The target is a DUF1857 domain-containing protein from Betaproteobacteria.

Target sequence: MKFEHLVEINDFLNPLVESLTRETLWKGLLRSVEDPREFLAALDEVKILDRRPHGMERELHYGHTVIRDHVRLVPLREIEIRTEPTPTIPAARRDLRIEEPAPGELFVRFTYEQFPQGHPPLTPEVAQALRNAWLQADRDLIAHIRLLATESPPH

Starting nanobody, numbered sequentially along the chain: QVQLQESGGGLVQAGGSLRLSCAASGQTFIIQLMGWFRQAPGKEREFVALIDLKTGDTYYADSVQGRFTISRDNAETTVYLQMNSLKPEDTAVYYCAAGLNYFVYNFERAPYWGQGTQVTVSS

A model of the two together, with the target as the first chain:
């Protein structure tokens, strides 16, 4: 299964939307990877197993389920997350790419891909429910980043 | 963790109605998707309906579209399945399931399942 969508970051025609810089957006996206519990209420624990300048390995604990993934960073441009399969969860890829077709016109392209080798396919209705849930979660992520950017530097 | 408890199963005549309930307890704030699967004797478990508790969006199998309605209690993590115009082929054990919205989870293999409630539709 593959799904992607685009979230508009700056809308100069909408005064209710505070503008972000690419740098501020990047800091928020990176924070969501390095400290994801702020953004994912279901997450019990995060362990950063191997941190490098342009990547990391993570262990994400959701109750009984432990997910291990590999993060690749292209500063100010892209975050790629490749999730290792388990017996019940297929291998997956999530990509967050900052797009700026014109100065200050910022978007994030979210791409989701599952590699269900050896796993049964989802029912179409369940797959649609997951895609819709991911879309809403990505919108909430951007809203949260925007909220943090409008506060005084917290620490 | 999360525990799920179904109720409302039973015997009903064809054309009749029945309402199933599924109450979640424990760390219910981690649940985003809740719904129903069913398994008839000698068949594989099949999807029936689900609701996204965050958005209110609902999803139905083609076989139940227009006859079944999934809903939720705003105050508690409880979902309902209103089953109308019941047919003998709706006879099955109905299972409540709950899952997280993290993209690596397959909801059909969700970590939280009820023990099931029998629905029997007689002619």
């Amino acid at each position: 299964m593959k799904f992607e969508h685009l979230v508009e970051i700056n809308d100069f025609l909408n005064p209710l939307v505070e503008s972000l810089t690419r740098e501020t957006l990047w800091k928020g996206l990176l924070r969501s990877v390095e400290d994801p519990r702020e953004f994912l209420a279901a997450l019990d624990e995060v362990k950063i197993l191997d941190r490098r300048p342009h990547g990391m390995e993570r262990e994400l604990h959701y109750g009984h389920t432990v997910i291990r993934d590999h993060v690749r960073l292209v500063p100010l441009r892209e975050i790629e997350i490749r999730t290792e399969p388990t017996p019940t969860i297929p291998a997956a890829r999530r990509d967050l790419r900052i797009e700026e077709p014109a100065p200050g016109e910022l978007f994030v392209r979210f791409t989701y891909e599952q590699f269900p080798q050896g796993h049964p396919p989802l029912t179409p209705e369940v797959a649609q429910a997951l895609r819709n849930a991911w879309l809403q979660a990505d919108r909430d992520l951007i809203a949260h980043i925007r909220l943090l950017a409008t506060e005084s530097p917290p620490h | 963790q999360v525990q799920l408890q179904e109720s409302g199963g039973g015997l009903v005549q064809a054309g009749g109605s029945l309402r199933l309930s599924c109450a979640a307890s424990g760390q219910t704030f981690i649940i985003q998707l809740m719904g129903w699967f069913r398994q008839a004797p000698g068949k594989e478990r099949e999807f029936v309906a689900l609701i996204d508790l965050k958005t209110g969006d609902t999803y139905y199998a083609d076989s139940v579209q227009g006859r079944f309605t999934i809903s939720r209690d705003n105050a508690e993590t409880t979902v309902y399945l209103q089953m109308n115009s019941l047919k003998p082929e709706d006879t099955a054990v109905y299972y409540c399931a709950a899952g997280l919205n993290y993209f690596v989870y397959n909801f059909e293999r969700a970590p939280y399942w009820g023990q099931g409630t029998q629905v029997t539709v007689s002619s």

All structures and binding effects here are predictions, and none has been measured.

## Mutant 1: F103G+R109Y

The binder is changed by F103G+R109Y, both in CDR3, with essentially no net effect on predicted binding. Phe103 has no consistent partner, whereas the Gly103 backbone hydrogen-bonds to target Trp134. Arg109 lies against target Thr88 and Pro120, while Tyr109 covers Pro90, His119, Pro120 and Leu122. Binder Leu100 loses target Ala42, perhaps offsetting these gains. The starting design stays.

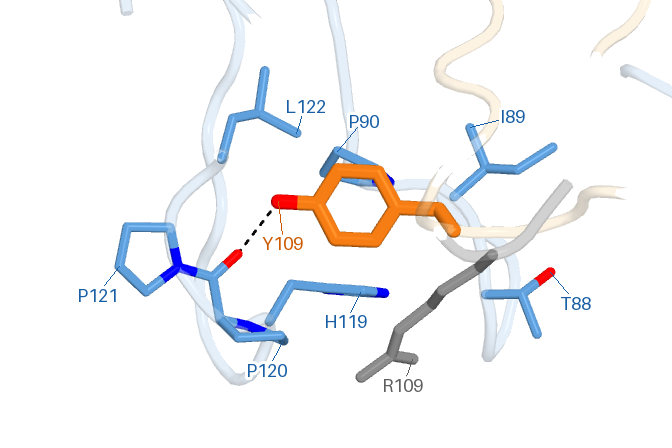
R109Y, with the old side chain in gray, the new in orange, and target residues including Pro90, His119 and Pro120 in blue. These views use one predicted model apiece and draw its polar contacts as dashes; the text follows the consensus of the predictions, so the two can differ.

## Mutant 2: L50M

Bottom line on L50M: far poorer predicted binding. Leu50 in CDR2 rests on Ala129 in a target helix. The mutant cannot be placed reliably, so there are no new contacts to read, though a longer, more flexible side chain may fit poorly here. Leucine stays.

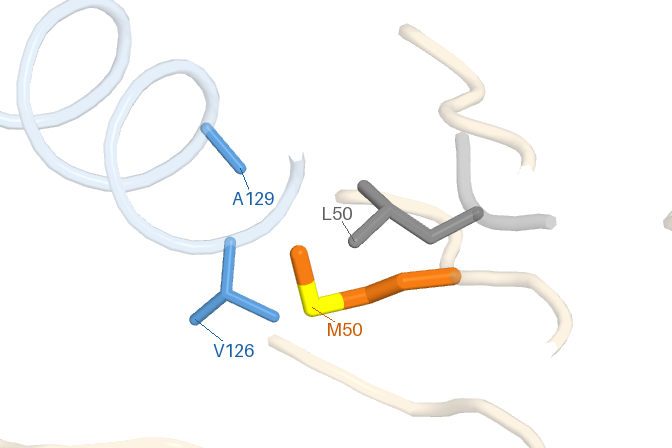
L50M beside target Val126 and Ala129.

## Mutant 3: L33I+F107H

The complex bearing L33I+F107H is predicted to be much looser than with the best design so far. Leu33 in CDR1 grazes target Leu130, and Phe107 in CDR3 sits against target Val126. Polar histidine may suit that valine less well, but the mutant's placement is uncertain and neither replacement can be singled out. Both are dropped.

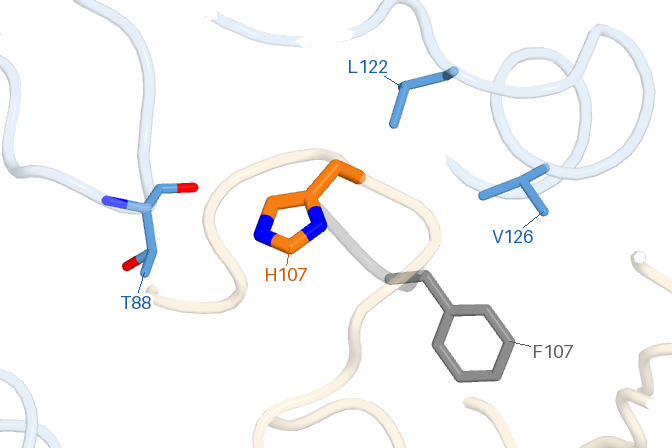
F107H laid onto the earlier design's pose, near target Thr88, Leu122 and Val126.

## Mutant 4: F103K

For F103K, the computed verdict is an impaired binder. Unlike the unengaged phenylalanine, Lys103 reaches target Ile67. Binder Tyr105 picks up target Pro90 and Gln114, while binder Leu100 loses target Ala42. The cost of bringing a charge into partly hydrophobic surroundings may outweigh the added packing, and Phe103 stays.

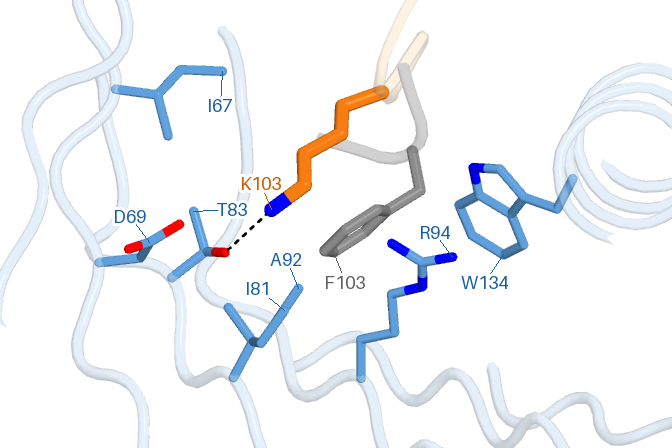
F103K among target Ile67, Asp69, Arg94 and Trp134.

## Mutant 5: Y102V+Y105F

Given Y102V+Y105F, the mutant is expected to surpass the best design so far. In CDR3, Tyr102 leans on target Tyr62, whereas Val102 only brushes Trp134. Tyr105 skims target Leu130, and Phe105 adds light contact with Ile89 and Trp134. Such faint contacts explain little, although shedding bulk and hydroxyl groups may suit this hydrophobic patch. Both replacements carry forward.

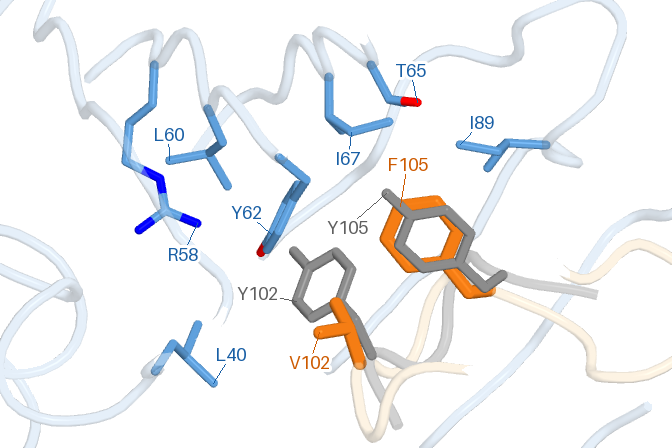
Y102V+Y105F with target Leu40, Tyr62, Ile67 and Ile89.

## Mutant 6: R109H

The replacement is R109H, and predicted binding stays about the same. Arg109 now touches target Thr88 and His119 and hydrogen-bonds to the Pro87 backbone. His109 meets target His119 and Pro120, bonding to the latter's backbone. This looks like an even trade along the target's loops, and arginine is retained.

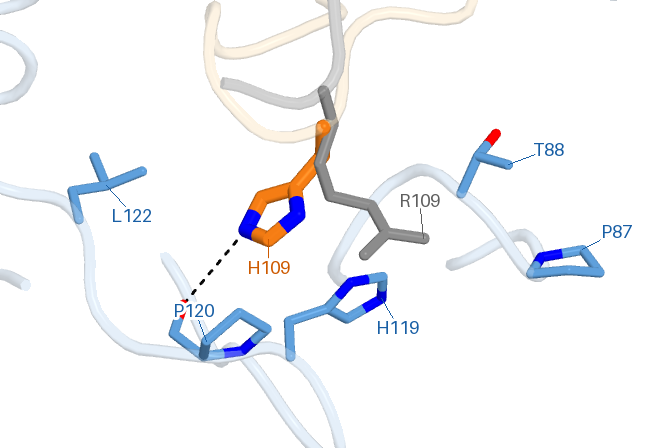
R109H near target Pro87, Thr88, His119 and Pro120.

## Mutant 7: Y59N+N101W

The upshot of Y59N+N101W is much poorer modelled binding. Tyr59 in CDR2 lies across target Gln128 and Ala129 and hydrogen-bonds to Asn132, while Asn101 in CDR3 has no regular partner. The mutant sits differently, with Asn59 bonding to target Asp44 and Trp101 against target Tyr62, Thr65 and Ile89. Either the lost grip on the helix or the added bulk could be responsible. Neither replacement is kept.

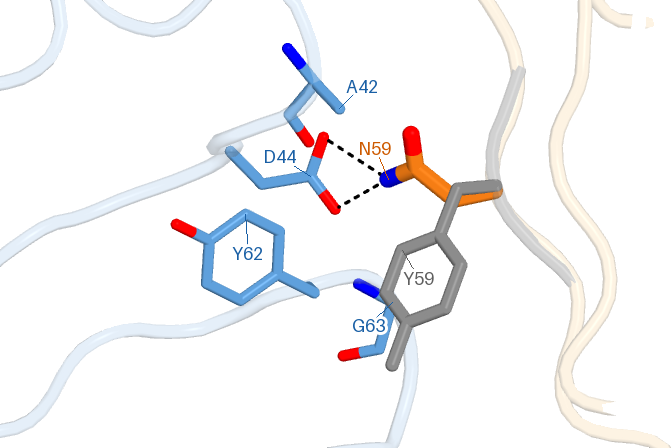
Y59N, with the old binder laid onto the new pose, near target Asp44 and Tyr62.

## Mutant 8: L100I+F103Y

With L100I+F103Y, the complex is predicted to be tighter than with the best design so far. Leu100 hardly reaches target Tyr62, whereas Ile100 settles against both it and Ala42. Phe103 by now contacts target Arg94 and Tyr112. Tyr103 keeps these, adds Leu40, Trp134, Ala137 and Asp138, and hydrogen-bonds to Arg94, Asp138 and the backbone of Ala137 and Asp138.

A ring with a polar tip plausibly suits this mix of hydrophobic and charged neighbours, though the credit cannot be divided between the replacements. Both carry forward.

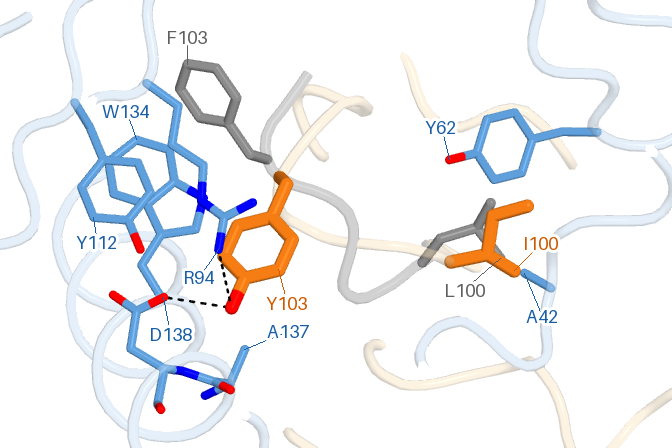
L100I+F103Y with target Ala42, Tyr62, Arg94, Tyr112 and Asp138.

## Mutant 9: V102Y+R109Y

Next is V102Y+R109Y, and the prediction is an impaired binder. Val102 now nestles against target Ala133 and Trp134, its backbone hydrogen-bonding to the latter. Tyr102 exchanges all this for target Tyr62, and binder Tyr103 loses its packing against target Asp138. Tyr109 spreads over the target's loops, where arginine only bonds to His119, but apparently cannot compensate. Both are discarded.

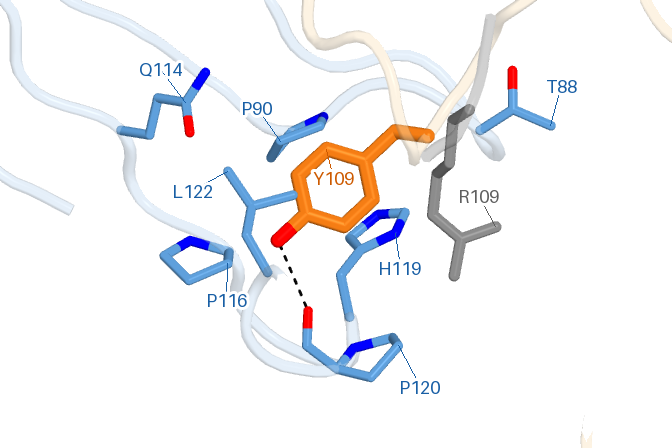
R109Y against target Thr88, Pro90, His119, Pro120 and Leu122.

## Mutant 10: L50F+F105G

Given L50F+F105G, binding is expected to fall far short of the best design so far. Leu50 contacts target Ala129, and Phe105 now fits against target Tyr62, Thr65 and Ile89. No dependable arrangement emerges for the mutant. Crowding at 50 and loss of the ring at 105 are both possible causes, and neither replacement is kept.

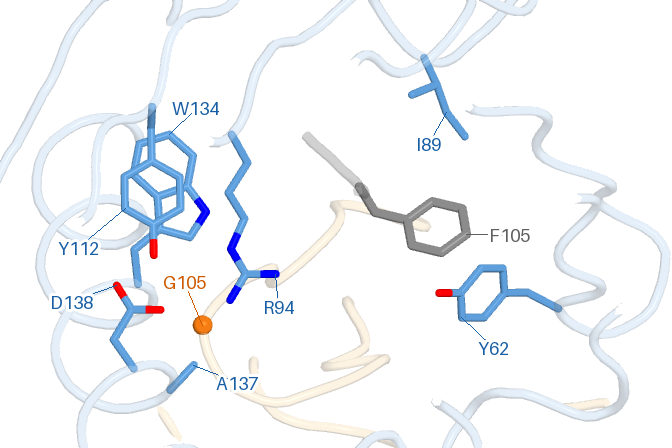
F105G laid onto the earlier design's pose, with target Tyr62, Ile89 and Trp134.

## Mutant 11: Y59P+F105E

Changing the binder by Y59P+F105E brings a large predicted impairment. Pro59 touches target Glu125 and Ala129 but lacks tyrosine's hydrogen bond to Asn132. Glu105 merely skims target Tyr62, Ile89 and Leu130, where a carboxylate is probably a poor substitute for a phenyl ring. Binder Tyr103 also loses packing against target Asp138. Either replacement could dominate, and both are dropped.

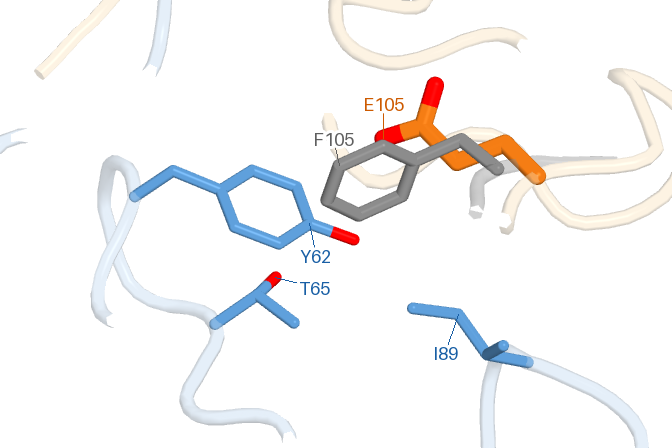
F105E beside target Tyr62, Thr65 and Ile89.

## Mutant 12: Y103L+R109L

Bottom line on Y103L+R109L: poorer predicted binding. Leu103 keeps only target Leu40 and none of tyrosine's hydrogen bonds. Leu109 meets target Val126 instead of bonding to His119. The binder shifts, pulling its Leu50, Ile100 and Phe105 off target Ala129, Ala42 and Tyr62, respectively. Tyr103 may therefore act as an anchor, though R109L could contribute. Neither replacement carries forward.

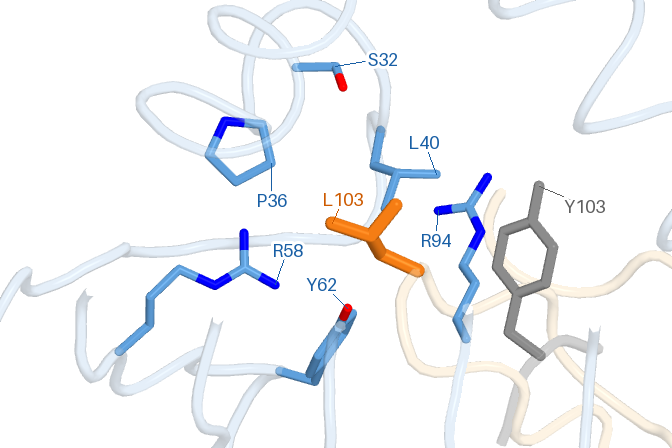
Y103L, with the old binder laid onto the new pose, near target Leu40, Tyr62 and Arg94.

## Mutant 13: V102Y

The complex bearing V102Y alone is expected to be looser than with the best design so far. Tyr102 leaves valine's site on target Ala133 and Trp134 for Leu40, Tyr62 and Ile67. Meanwhile, binder Tyr103 loses its hydrogen bonds to target Arg94 and Asp138 and its packing against Ala137. The larger ring seems to gain contacts at its neighbour's expense, and valine stays.

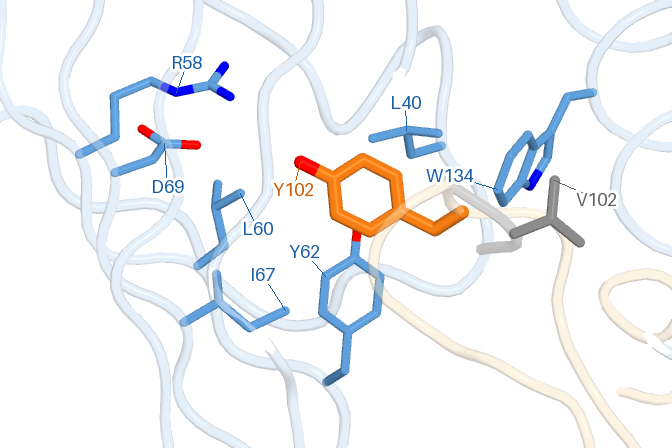
V102Y among target Leu40, Tyr62, Ile67 and Trp134.

## Mutant 14: L33M

For L33M, the computed verdict is an improved binder. Leu33 only grazes target Leu130, whereas Met33 rests on Ala129. Methionine's longer, unbranched chain may close a gap against the helix. Binder Tyr103 gives up packing against target Asp138 but still hydrogen-bonds to it. The replacement carries forward.

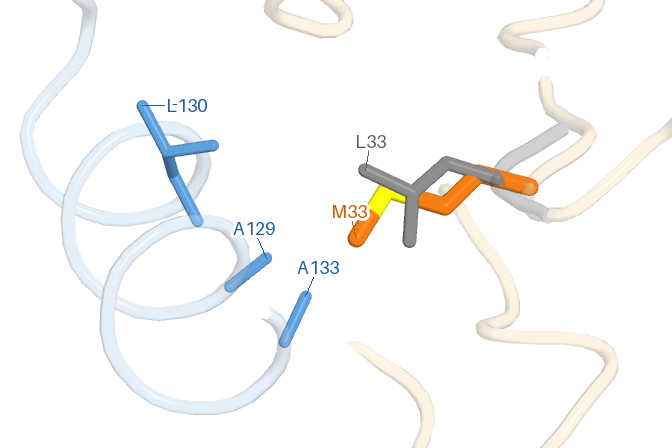
L33M facing target Ala129, Leu130 and Ala133.

## Mutant 15: V104M+N106K

Given V104M+N106K, both in CDR3, the mutant is expected to bind far less well than the best design so far. Met104 keeps valine's contacts with target Tyr62 and Ile67 and adds Leu60. Lys106 keeps target Leu122 and adds Pro90. However, binder Phe47 and Ile100 lose target Thr123 and Ala42, respectively, and binder Tyr103 loses its bond to the target's Ala137 backbone. One or both longer side chains may disturb the overall fit. Neither is kept.

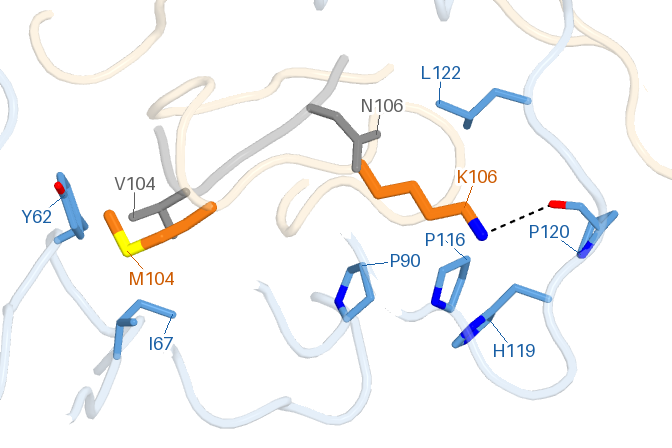
V104M+N106K with target Tyr62, Ile67, Pro90 and Leu122.

## What this target wants

The best design overall carries L33M+L100I+Y102V+F103Y+Y105F. Its interface is confidently modelled, and it is predicted to bind far better than the start.

Final sequence: QVQLQESGGGLVQAGGSLRLSCAASGQTFIIQMMGWFRQAPGKEREFVALIDLKTGDTYYADSVQGRFTISRDNAETTVYLQMNSLKPEDTAVYYCAAGINVYVFNFERAPYWGQGTQVTVSS

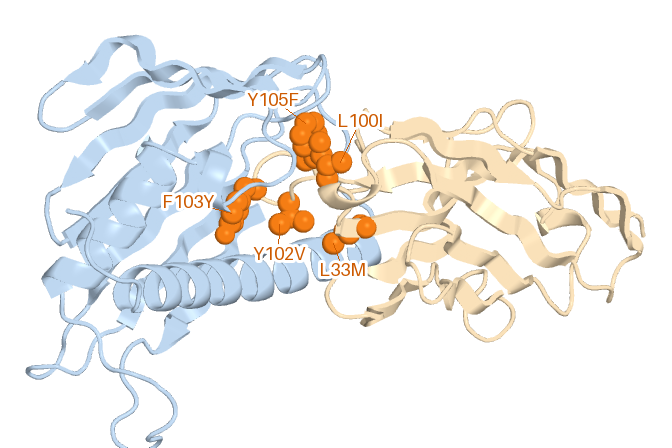
The final complex, with the target pale blue, the binder pale orange and side chains that differ from the start as orange spheres.

The predictions favor a largely hydrophobic CDR3 built around binder Tyr103, which meets target Leu40 and Tyr112 while hydrogen-bonding to Arg94 and Asp138. Beside it, compact Val102 suits target Ala133 and Trp134 better than tyrosine does. Binder Ile100, Val104 and Phe105 supply nonpolar packing around target Tyr62, although none is tested alone.

Along the target helix bearing Ala129, the predictions favor flexible Met33 and branched Leu50 in the binder, and probably Tyr59 for its ring and hydrogen bond. Binder Glu108 bonds to target Thr123, and binder Lys54 forms a salt bridge with target Asp140, but neither is varied. Binder position 109 looks more tolerant, accepting histidine in place of arginine.

Avoid a bulky ring at binder position 102, lysine at 103 and methionine at 50. Paired replacements also caution against removing the rings at 59 and 105 or enlarging 50, 104 and 106. Added contacts appear to help only when the rest of the interface stays largely in place.